# Fitting a nanobody to a bacterial cupin

How can one binding surface suit exposed aromatic rings, open backbone groups and charges of both signs? That was the problem posed by a patch of loops and strands on our target, a bacterial cupin type-2 domain-containing protein.

The target sequence: MKQAINSTGTPMYLTNESEHDYRFGEYGPKYLTKGPRVHFGIVVITPGEAHPCHKHKTQEESFLVLEGECAVYVDGERVLIKQGDYLRCEPGESHLFRNESDKDFKSVFVKAPYSAEKDSVYIDWQPGQPFFKEE

The starting nanobody: QLQLVESGGGLVQAGGSLRLSCTASGSTVFMGWFRQGPGKEREFVAVIEVIFGSIYYVDSVKGRFTISRDNAKNTLYLQMNSLKSEDTAVYYCAAIPFGSDMDDFYWGKGTRVTVSS

In silico complex, binder last:
Amino acid sequence: MKQAINSTGTPMYLTNESEHDYRFGEYGPKYLTKGPRVHFGIVVITPGEAHPCHKHKTQEESFLVLEGECAVYVDGERVLIKQGDYLRCEPGESHLFRNESDKDFKSVFVKAPYSAEKDSVYIDWQPGQPFFKEE
Amino acid sequence: QLQLVESGGGLVQAGGSLRLSCTASGSTVFMGWFRQGPGKEREFVAVIEVIFGSIYYVDSVKGRFTISRDNAKNTLYLQMNSLKSEDTAVYYCAAIPFGSDMDDFYWGKGTRVTVSS
């Protein structure tokens, strides 16, 4: 009675976000799980801060905004996302998050499918520069 | 493979200061410091995001520690002032190299800081 079992006999996984540390203390990403089929985490970006532009080679990355708002540059095009919004970036779509507001931004992020190998690629781009999409 | 070489650790009395250095062998997107105290897990101390210049500190060191970077020398510094016995730890340089997966830090071997009361 002390071990949870799902309906298929595979052990379920239960965790609380407070059991996981953000990369930068109280800011940045933290993962609630890496695998077996997705990466699932929470990201916090403080006012005026940005997360560098990157894309994923094979993974989609999706977001559900829990608190605040954030500007997201998807292949250089600015989109404002706010609490309750869902955003999905396809494989190969670059994204840069910049919190242009005066409040913390907090969002769930999911990368799917799970990849044990490196899948993210840094893009040397900032708002105000011309954007060139590569194949 | 990115290499990180720390220096500057030592023994210092409470209230004193030390300056840590870390030299990276290549370009980085993030560089920072973590520490591991006796019997404790490794914890975040400070980081600089190299592209935008954003800086983050753990609350316990805000106002006492200053992170900075010399781009010409590819060297990260941690100026530690008003040191407390609680700051005793092995301090690790950490970095995410340019062009790498942003999920994992590369780590130095660490430099020991001991704050005597």
């Amino acid at each position: 009675m002390k071990q949870a079992i799902n309906s298929t006999g595979t052990p379920m996984y239960l965790t609380n976000e407070s059991e996981h540390d953000y990369r930068f203390g109280e800011y940045g990403p933290k993962y609630l799980t890496k695998g077996p089929r997705v990466h699932f985490g929470i990201v916090v970006i403080t006012p005026g801060e940005a997360h560098p532009c990157h894309k994923h080679k094979t993974q989609e990355e999706s977001f559900l905004v829990l608190e605040g708002e954030c500007a997201v540059y998807v292949d250089g095009e600015r989109v404002l996302i706010k609490q309750g919004d869902y955003l999905r970036c396809e494989p190969g779509e670059s994204h840069l998050f910049r919190n242009e507001s005066d409040k913390d931004f907090k969002s769930v992020f999911v990368k799917a499918p799970y990849s044990a190998e490196k899948d993210s690629v840094y893009i040397d781009w900032q708002p105000g520069q011309p954007f060139f999409k590569e194949e | 493979q990115l290499q990180l070489v720390e220096s500057g650790g030592g023994l210092v009395q409470a209230g004193g200061s030390l300056r840590l250095s870390c030299t990276a062998s290549g370009s980085t997107v993030f560089m920072g410091w973590f520490r591991q105290g006796p019997g404790k897990e490794r914890e975040f101390v400070a980081v600089i995001e190299v592209i935008f210049g954003s800086i983050y500190y753990v609350d316990s060191v805000k106002g006492r520690f200053t992170i900075s970077r010399d781009n010409a020398k590819n060297t990260l510094y941690l100026q530690m002032n008003s040191l407390k016995s609680e700051d005793t730890a092995v301090y690790y340089c950490a970095a995410i190299p340019f062009g790498s997966d942003m999920d994992d830090f590369y780590w130095g071997k660490g430099t020991r800081v001991t704050v005597s009361s």

Every structure and binding outcome here was predicted by a model rather than measured. Numbering runs sequentially along each chain, with no antibody scheme, and edited residues are always the binder's.

## Aspartate 101 to glycine

Binder Asp101 lay against target Lys118 and hydrogen-bonded to target Ser120. Bearing glycine there, the binder was predicted to bind with about unchanged strength, so the start remained the running best. Glycine only grazed those residues, suggesting that the aspartate's contacts were dispensable.

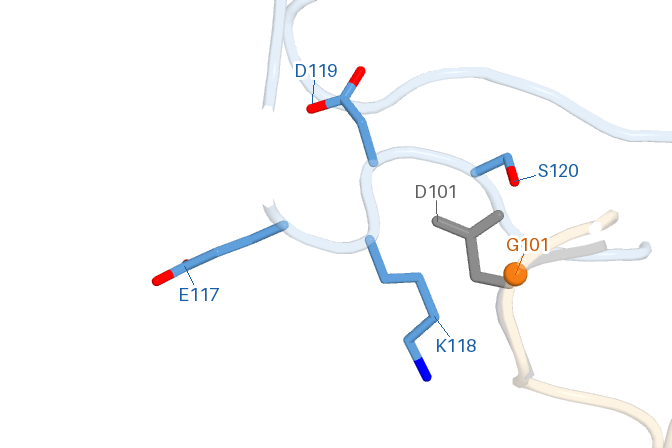
Aspartate 101 to glycine, with the old side chain gray, the new residue orange and target residues, including Lys118 and Ser120, blue. Dashes in these pictures mark polar contacts in a single prediction; the description keeps to bonds found in a majority of the models.

## Phenylalanine 30 to leucine, methionine 102 to glutamine

Binder Phe30 rested on target Phe24 and Pro52. Binder Met102 touched target Pro52 and His54, its backbone bonding to target Arg23 and Ser120. In the model, the pair appeared highly detrimental to binding and was dropped. No reliable pose emerged. Lost nonpolar packing was a plausible cause, but neither edit could be singled out.

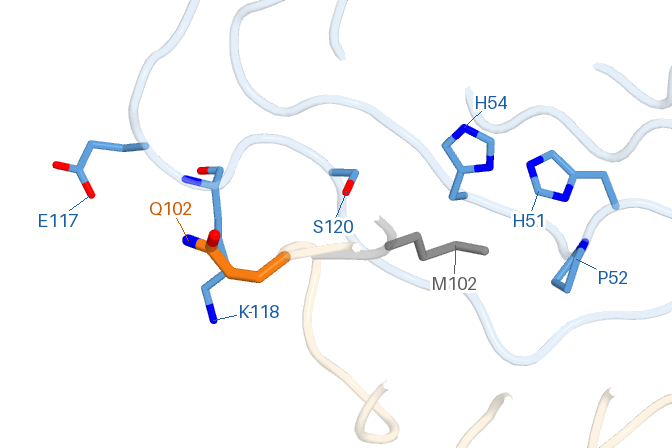
Methionine 102 to glutamine, laid onto the earlier pose near target Pro52 and His54.

## Phenylalanine 30 to arginine, phenylalanine 52 to threonine

While binder Phe30 met target Phe24 and Pro52, binder Phe52 covered target Ala50 and Gln126. The model's output for replacing both was severely impaired binding, and the design was discarded. The binder could not be placed with confidence, perhaps because arginine brought a charge to a nonpolar patch.

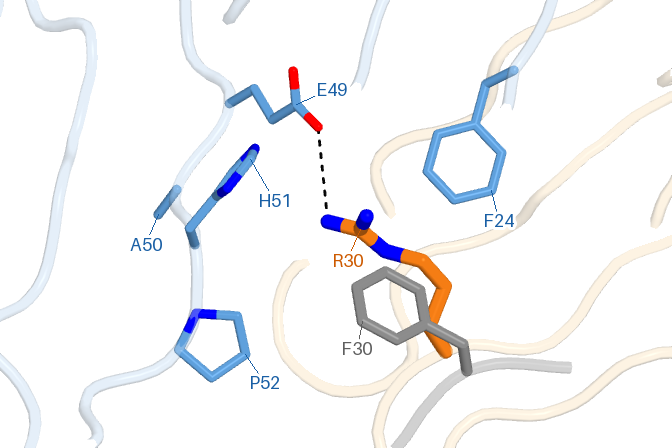
Phenylalanine 30 to arginine, with target Phe24 and Pro52.

## Phenylalanine 98 to tyrosine, methionine 102 to asparagine

Binder Phe98 leaned on target Tyr122, and binder Met102 on target Pro52 and His54. Were these edits adopted, the target was expected to be held about equally tightly, so neither was kept. Tyrosine preserved the ring contact, while asparagine only skimmed the target. Methionine thus seemed replaceable in this setting.

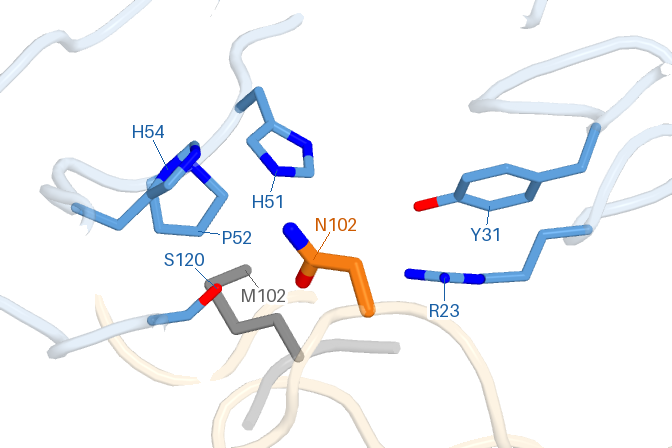
Methionine 102 to asparagine, with target Arg23, Tyr31 and Ser120.

## Glutamate 49 to glutamine

Binder Glu49 sat against target Pro52. If glutamine was introduced, predicted binding stayed about the same, and the running best stood. The similarly sized amide still met that proline, so the contact probably did not need a charge.

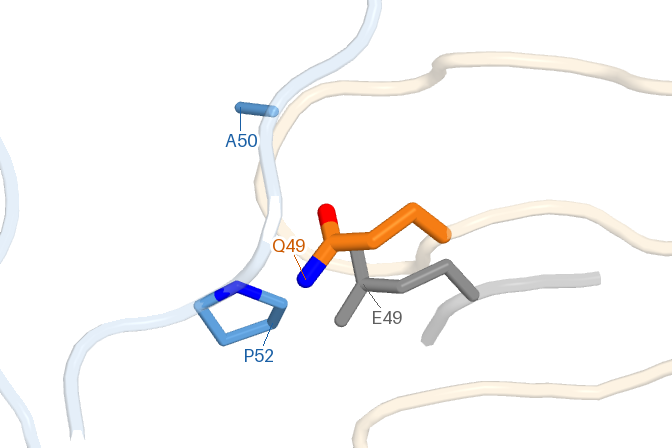
Glutamate 49 to glutamine, beside target Ala50 and Pro52.

## Glycine 99 to aspartate, aspartate 101 to threonine

Binder Gly99 brushed target Tyr122, while binder Asp101 engaged target Lys118 and Ser120. Per the model, binding after these edits moved upward, making this the running best.

Neither new residue did much directly: Asp99 had no steady partner, and Thr101 only grazed target Lys118. Elsewhere, binder Val29 reached target Pro52, binder Ile96 met target Arg23, and the backbone of binder Ile51 bonded to target Gln126, though other contacts lapsed. The binder may have settled differently, through either edit or both.

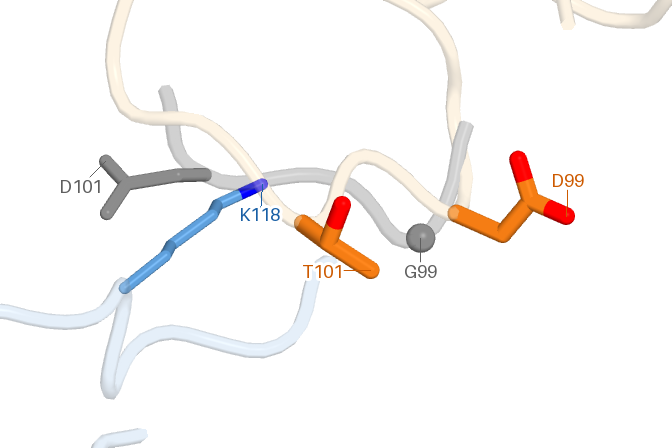
Aspartate 101 to threonine and glycine 99 to aspartate, with target Lys118 and the old binder laid onto the new pose.

## Glutamate 49 to isoleucine, aspartate 103 to tyrosine

Binder Glu49 touched target Pro52, and binder Asp103 formed a salt bridge with target Arg23 and a hydrogen bond with target Tyr31. Bearing both substitutions, the binder had roughly unchanged predicted strength, and neither was retained. Isoleucine kept the proline contact. Tyrosine lay against target Lys34, His39 and Lys118, bonding to His39 and the target's Ser115 backbone, which perhaps offset the lost salt bridge.

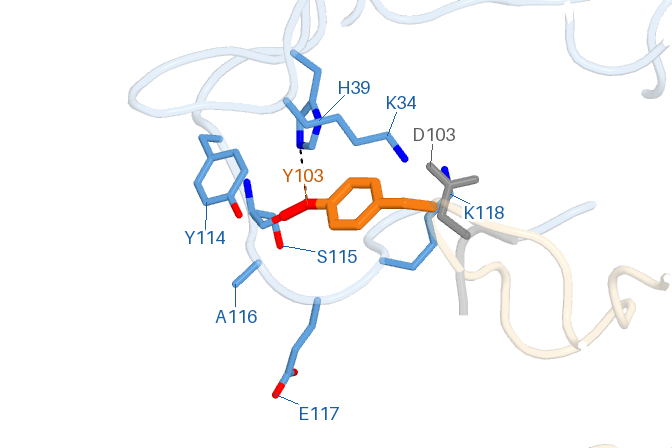
Aspartate 103 to tyrosine, with target Lys34, His39, Ser115 and Lys118.

## Phenylalanine 98 to arginine, threonine 101 to glutamate

Binder Phe98 now spanned target Tyr122, Ile123 and Asp124, while binder Thr101 skimmed target Lys118. The edits appeared inconsequential for computed binding and were left behind. Arginine formed a salt bridge with target Asp124 and bonded to the target's Tyr122 backbone, and glutamate paired backbone to backbone with target Lys118. The cost of stripping water from charged groups may have cancelled these gains.

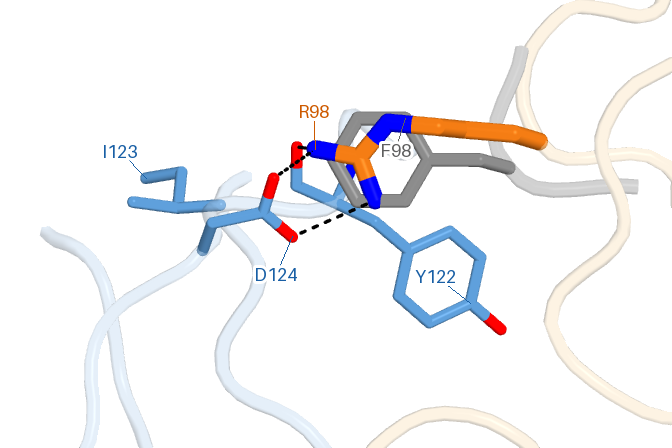
Phenylalanine 98 to arginine, with target Tyr122, Ile123 and Asp124.

## Phenylalanine 98 to tyrosine

Here the same binder ring, lying along target Tyr122 to Asp124, received a hydroxyl. The model's output was impaired binding, and phenylalanine stayed. Tyrosine touched target Tyr122 and bonded to the target's Asp124 backbone, while binder Ile51 lost its bond to target Gln126. Yet the previous design lost that bond without penalty, and tyrosine had been tolerated in an earlier pair, so the contacts left this result unexplained.

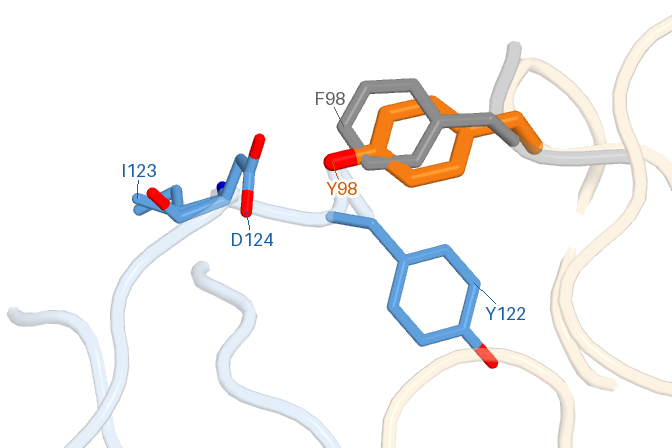
Phenylalanine 98 to tyrosine, beside target Tyr122 and Asp124.

## Isoleucine 96 to tyrosine

Binder Ile96 rested against target Arg23. Were tyrosine adopted, the target was predicted to be held more weakly, so it was rejected. The ring kept that contact and also reached target Tyr122. Its bulk may have been awkward here, although the contacts showed no clear cause.

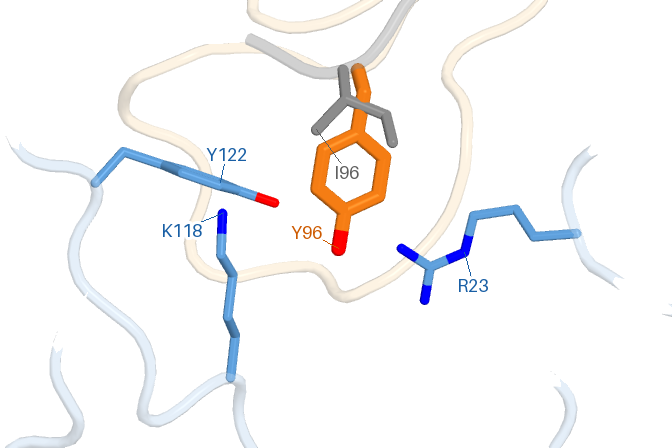
Isoleucine 96 to tyrosine, with target Arg23 and Tyr122.

## Phenylalanine 30 to isoleucine, isoleucine 51 to methionine

Binder Phe30 bridged target Phe24 and Pro52, and binder Ile51 touched and bonded to target Gln126. If both edits were introduced, modelled binding weakened, and they were set aside. Methionine kept the backbone bond and reached target Asp124. Isoleucine at 30 held only target Phe24, and binder Val29 also left target Pro52. Uncovering that proline may have caused the loss.

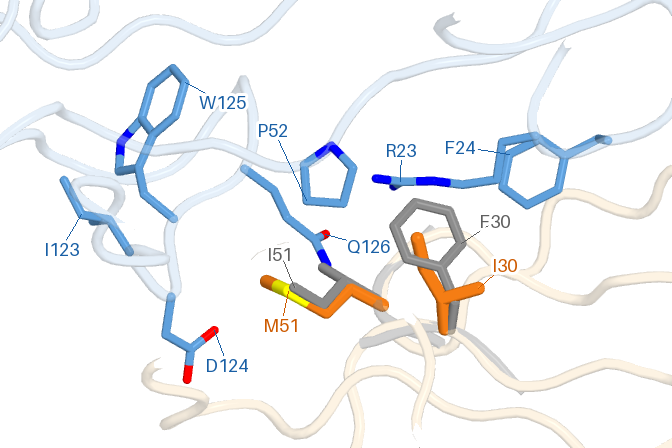
Isoleucine 51 to methionine and phenylalanine 30 to isoleucine, with target Phe24, Pro52, Asp124 and Gln126.

## Phenylalanine 52 to threonine

Binder Phe52 lay across target Ala50, Leu96, Gln126 and Pro127. Per the model, binding with threonine moved upward, giving a new running best.

Threonine retained only target Ala50, but its neighbours gained. Binder Ser54 bonded to that alanine's backbone, and the backbone of binder Ile55 bonded to target Glu49. A smaller side chain probably let the loop sit closer. This also cast suspicion on arginine 30 in the earlier design that contained this threonine.

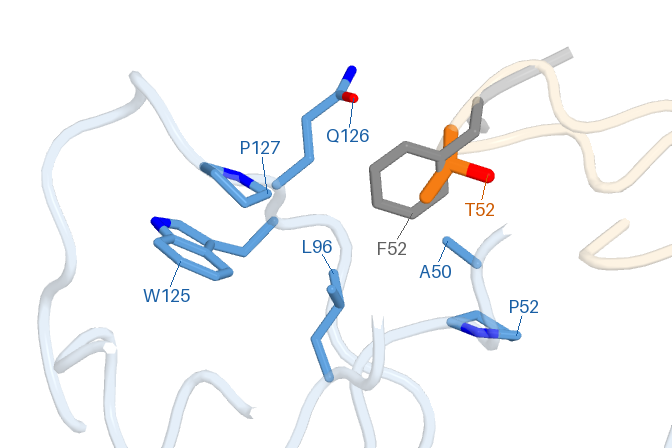
Phenylalanine 52 to threonine, with target Ala50, Leu96, Gln126 and Pro127.

## Phenylalanine 30 to glutamate, methionine 102 to glycine

Binder Phe30 contacted target Phe24, His51 and Pro52, whereas binder Met102 now only brushed target Lys118. Bearing these substitutions, the binder was predicted to bind far less strongly, and the design was abandoned. It had no dependable pose. Trading the ring for a charge was the likelier culprit, though glycine may also have loosened its loop.

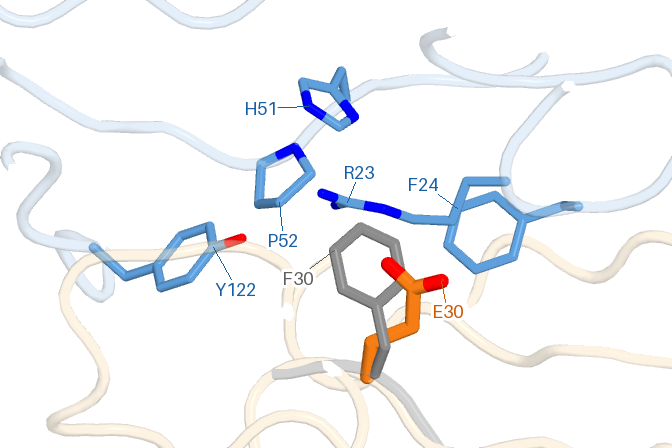
Phenylalanine 30 to glutamate, laid onto the earlier pose near target Phe24, His51 and Pro52.

## Glutamate 49 to glutamine, aspartate 103 to lysine

Binder Glu49 met target Pro52, and binder Asp103 lightly touched target Arg23, Tyr31 and Lys118. The pair appeared detrimental to predicted binding and was not kept. Glutamine bonded to the target's Ala50 backbone, but binder Thr52 and Ser54 lost their hold on that residue. Lysine found no stable partner. Since glutamine alone had earlier been neutral, a positive charge near basic target residues was the stronger suspect.

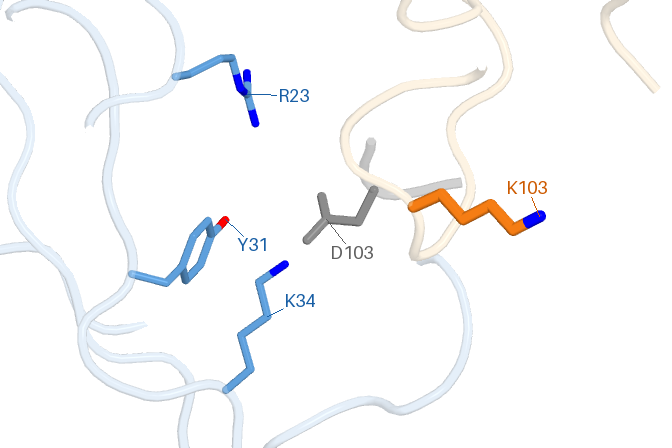
Aspartate 103 to lysine, with target Arg23, Tyr31 and Lys34.

## Tyrosine 56 to tryptophan, threonine 101 to tryptophan

Binder Tyr56 leaned on target Tyr27, and binder Thr101 grazed target Lys118. The model's output for two tryptophans was greatly impaired binding, leaving the running best in place. No trustworthy pose was found. Either large ring might have crowded the interface.

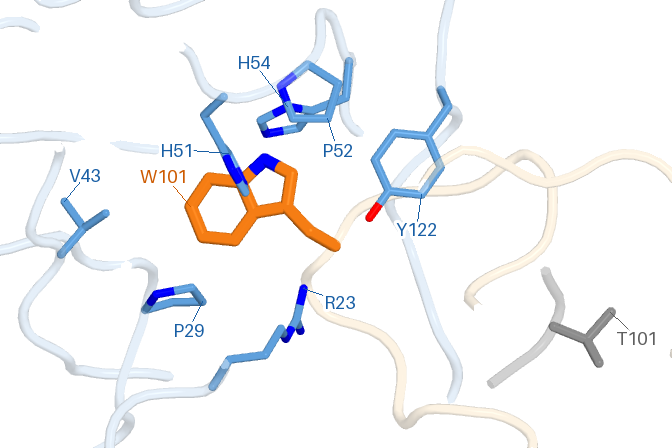
Threonine 101 to tryptophan, laid onto the earlier pose near target Arg23, His51, His54 and Tyr122.

## Isoleucine 51 to leucine, tyrosine 56 to isoleucine

Binder Ile51 bonded through its backbone to target Gln126, while binder Tyr56 touched target Tyr27. Were both edits adopted, the target was expected to be held more tightly, and this became the running best.

Leucine kept the bond and added target Asp124. Isoleucine fitted against target Phe24, Tyr27 and Glu49, and binder Thr52 bonded to the target's Ala50 backbone. Better packing from either edit may have outweighed the new closeness of two acids, binder Glu49 and target Glu49.

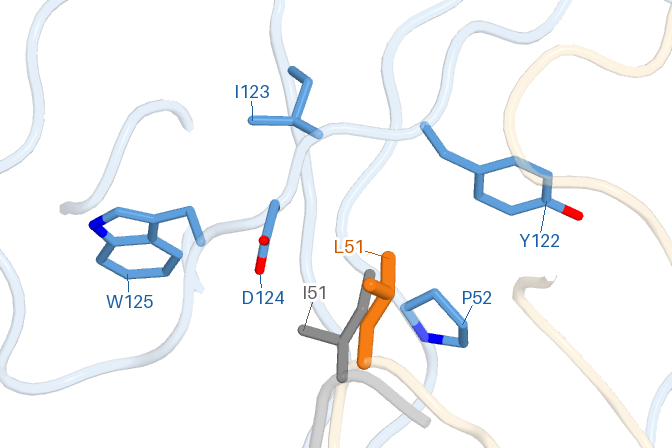
Isoleucine 51 to leucine, with target Pro52, Tyr122 and Asp124.

## Threonine 101 to glycine, methionine 102 to proline

Binder Thr101 now shared a backbone hydrogen bond with target Lys118, which binder Met102 scarcely reached. If these edits were introduced, computed binding weakened, so they were dropped. Both new residues merely brushed that lysine, and the bond vanished. Flexible glycine beside rigid proline may have reshaped the loop.

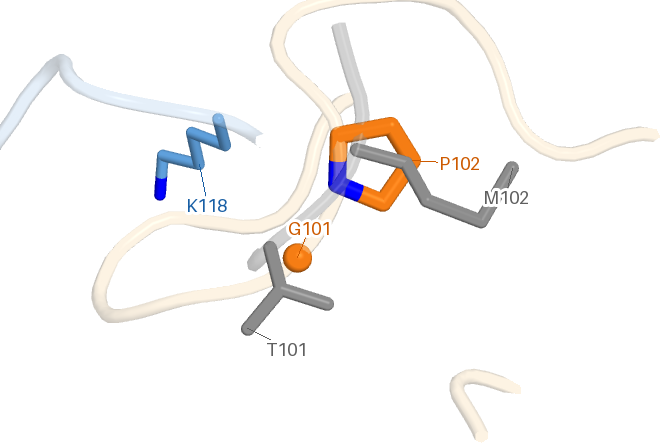
Threonine 101 to glycine and methionine 102 to proline, beside target Lys118.

## What this target wants from a binder

The overall best design carried leucine 51, threonine 52, isoleucine 56, aspartate 99 and threonine 101. Its predicted binding was far better than the start's, with moderate confidence in the interface.

Its sequence: QLQLVESGGGLVQAGGSLRLSCTASGSTVFMGWFRQGPGKEREFVAVIEVLTGSIIYVDSVKGRFTISRDNAKNTLYLQMNSLKSEDTAVYYCAAIPFDSTMDDFYWGKGTRVTVSS

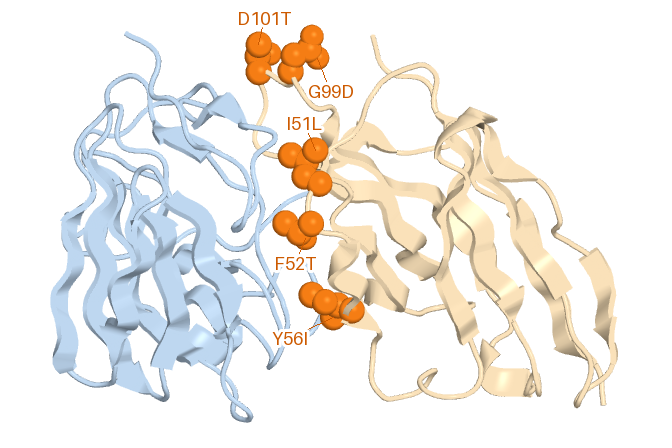
The whole final complex, with the target pale blue, the binder pale orange and side chains that differ from the start as orange spheres.

The predictions favored nonpolar cover for target Phe24, supplied by binder Phe30, Phe44, Val47, Ile56 and Phe105. Binder Phe30 also joined Val29 against target Pro52 and Tyr122. Every design replacing that ring fared worse, although each included another edit.

They also favored small, polar threonine at binder position 52 and the aliphatic pair at 51 and 56, with backbone-mediated hydrogen bonds to target Ala50 and Gln126. Further along the binder, they favored Phe98 against target Tyr122, and Asp99 together with Thr101. Binder Asp103 suited target Arg23 and Tyr31, though tyrosine was tolerated in one pair.

The predictions disfavored tyrosine alone at binder position 96 or 98. Less certainly, because the edits came in pairs, they argued against a charge at 30, lysine at 103, tryptophans at 56 and 101, and glycine with proline at 101 and 102.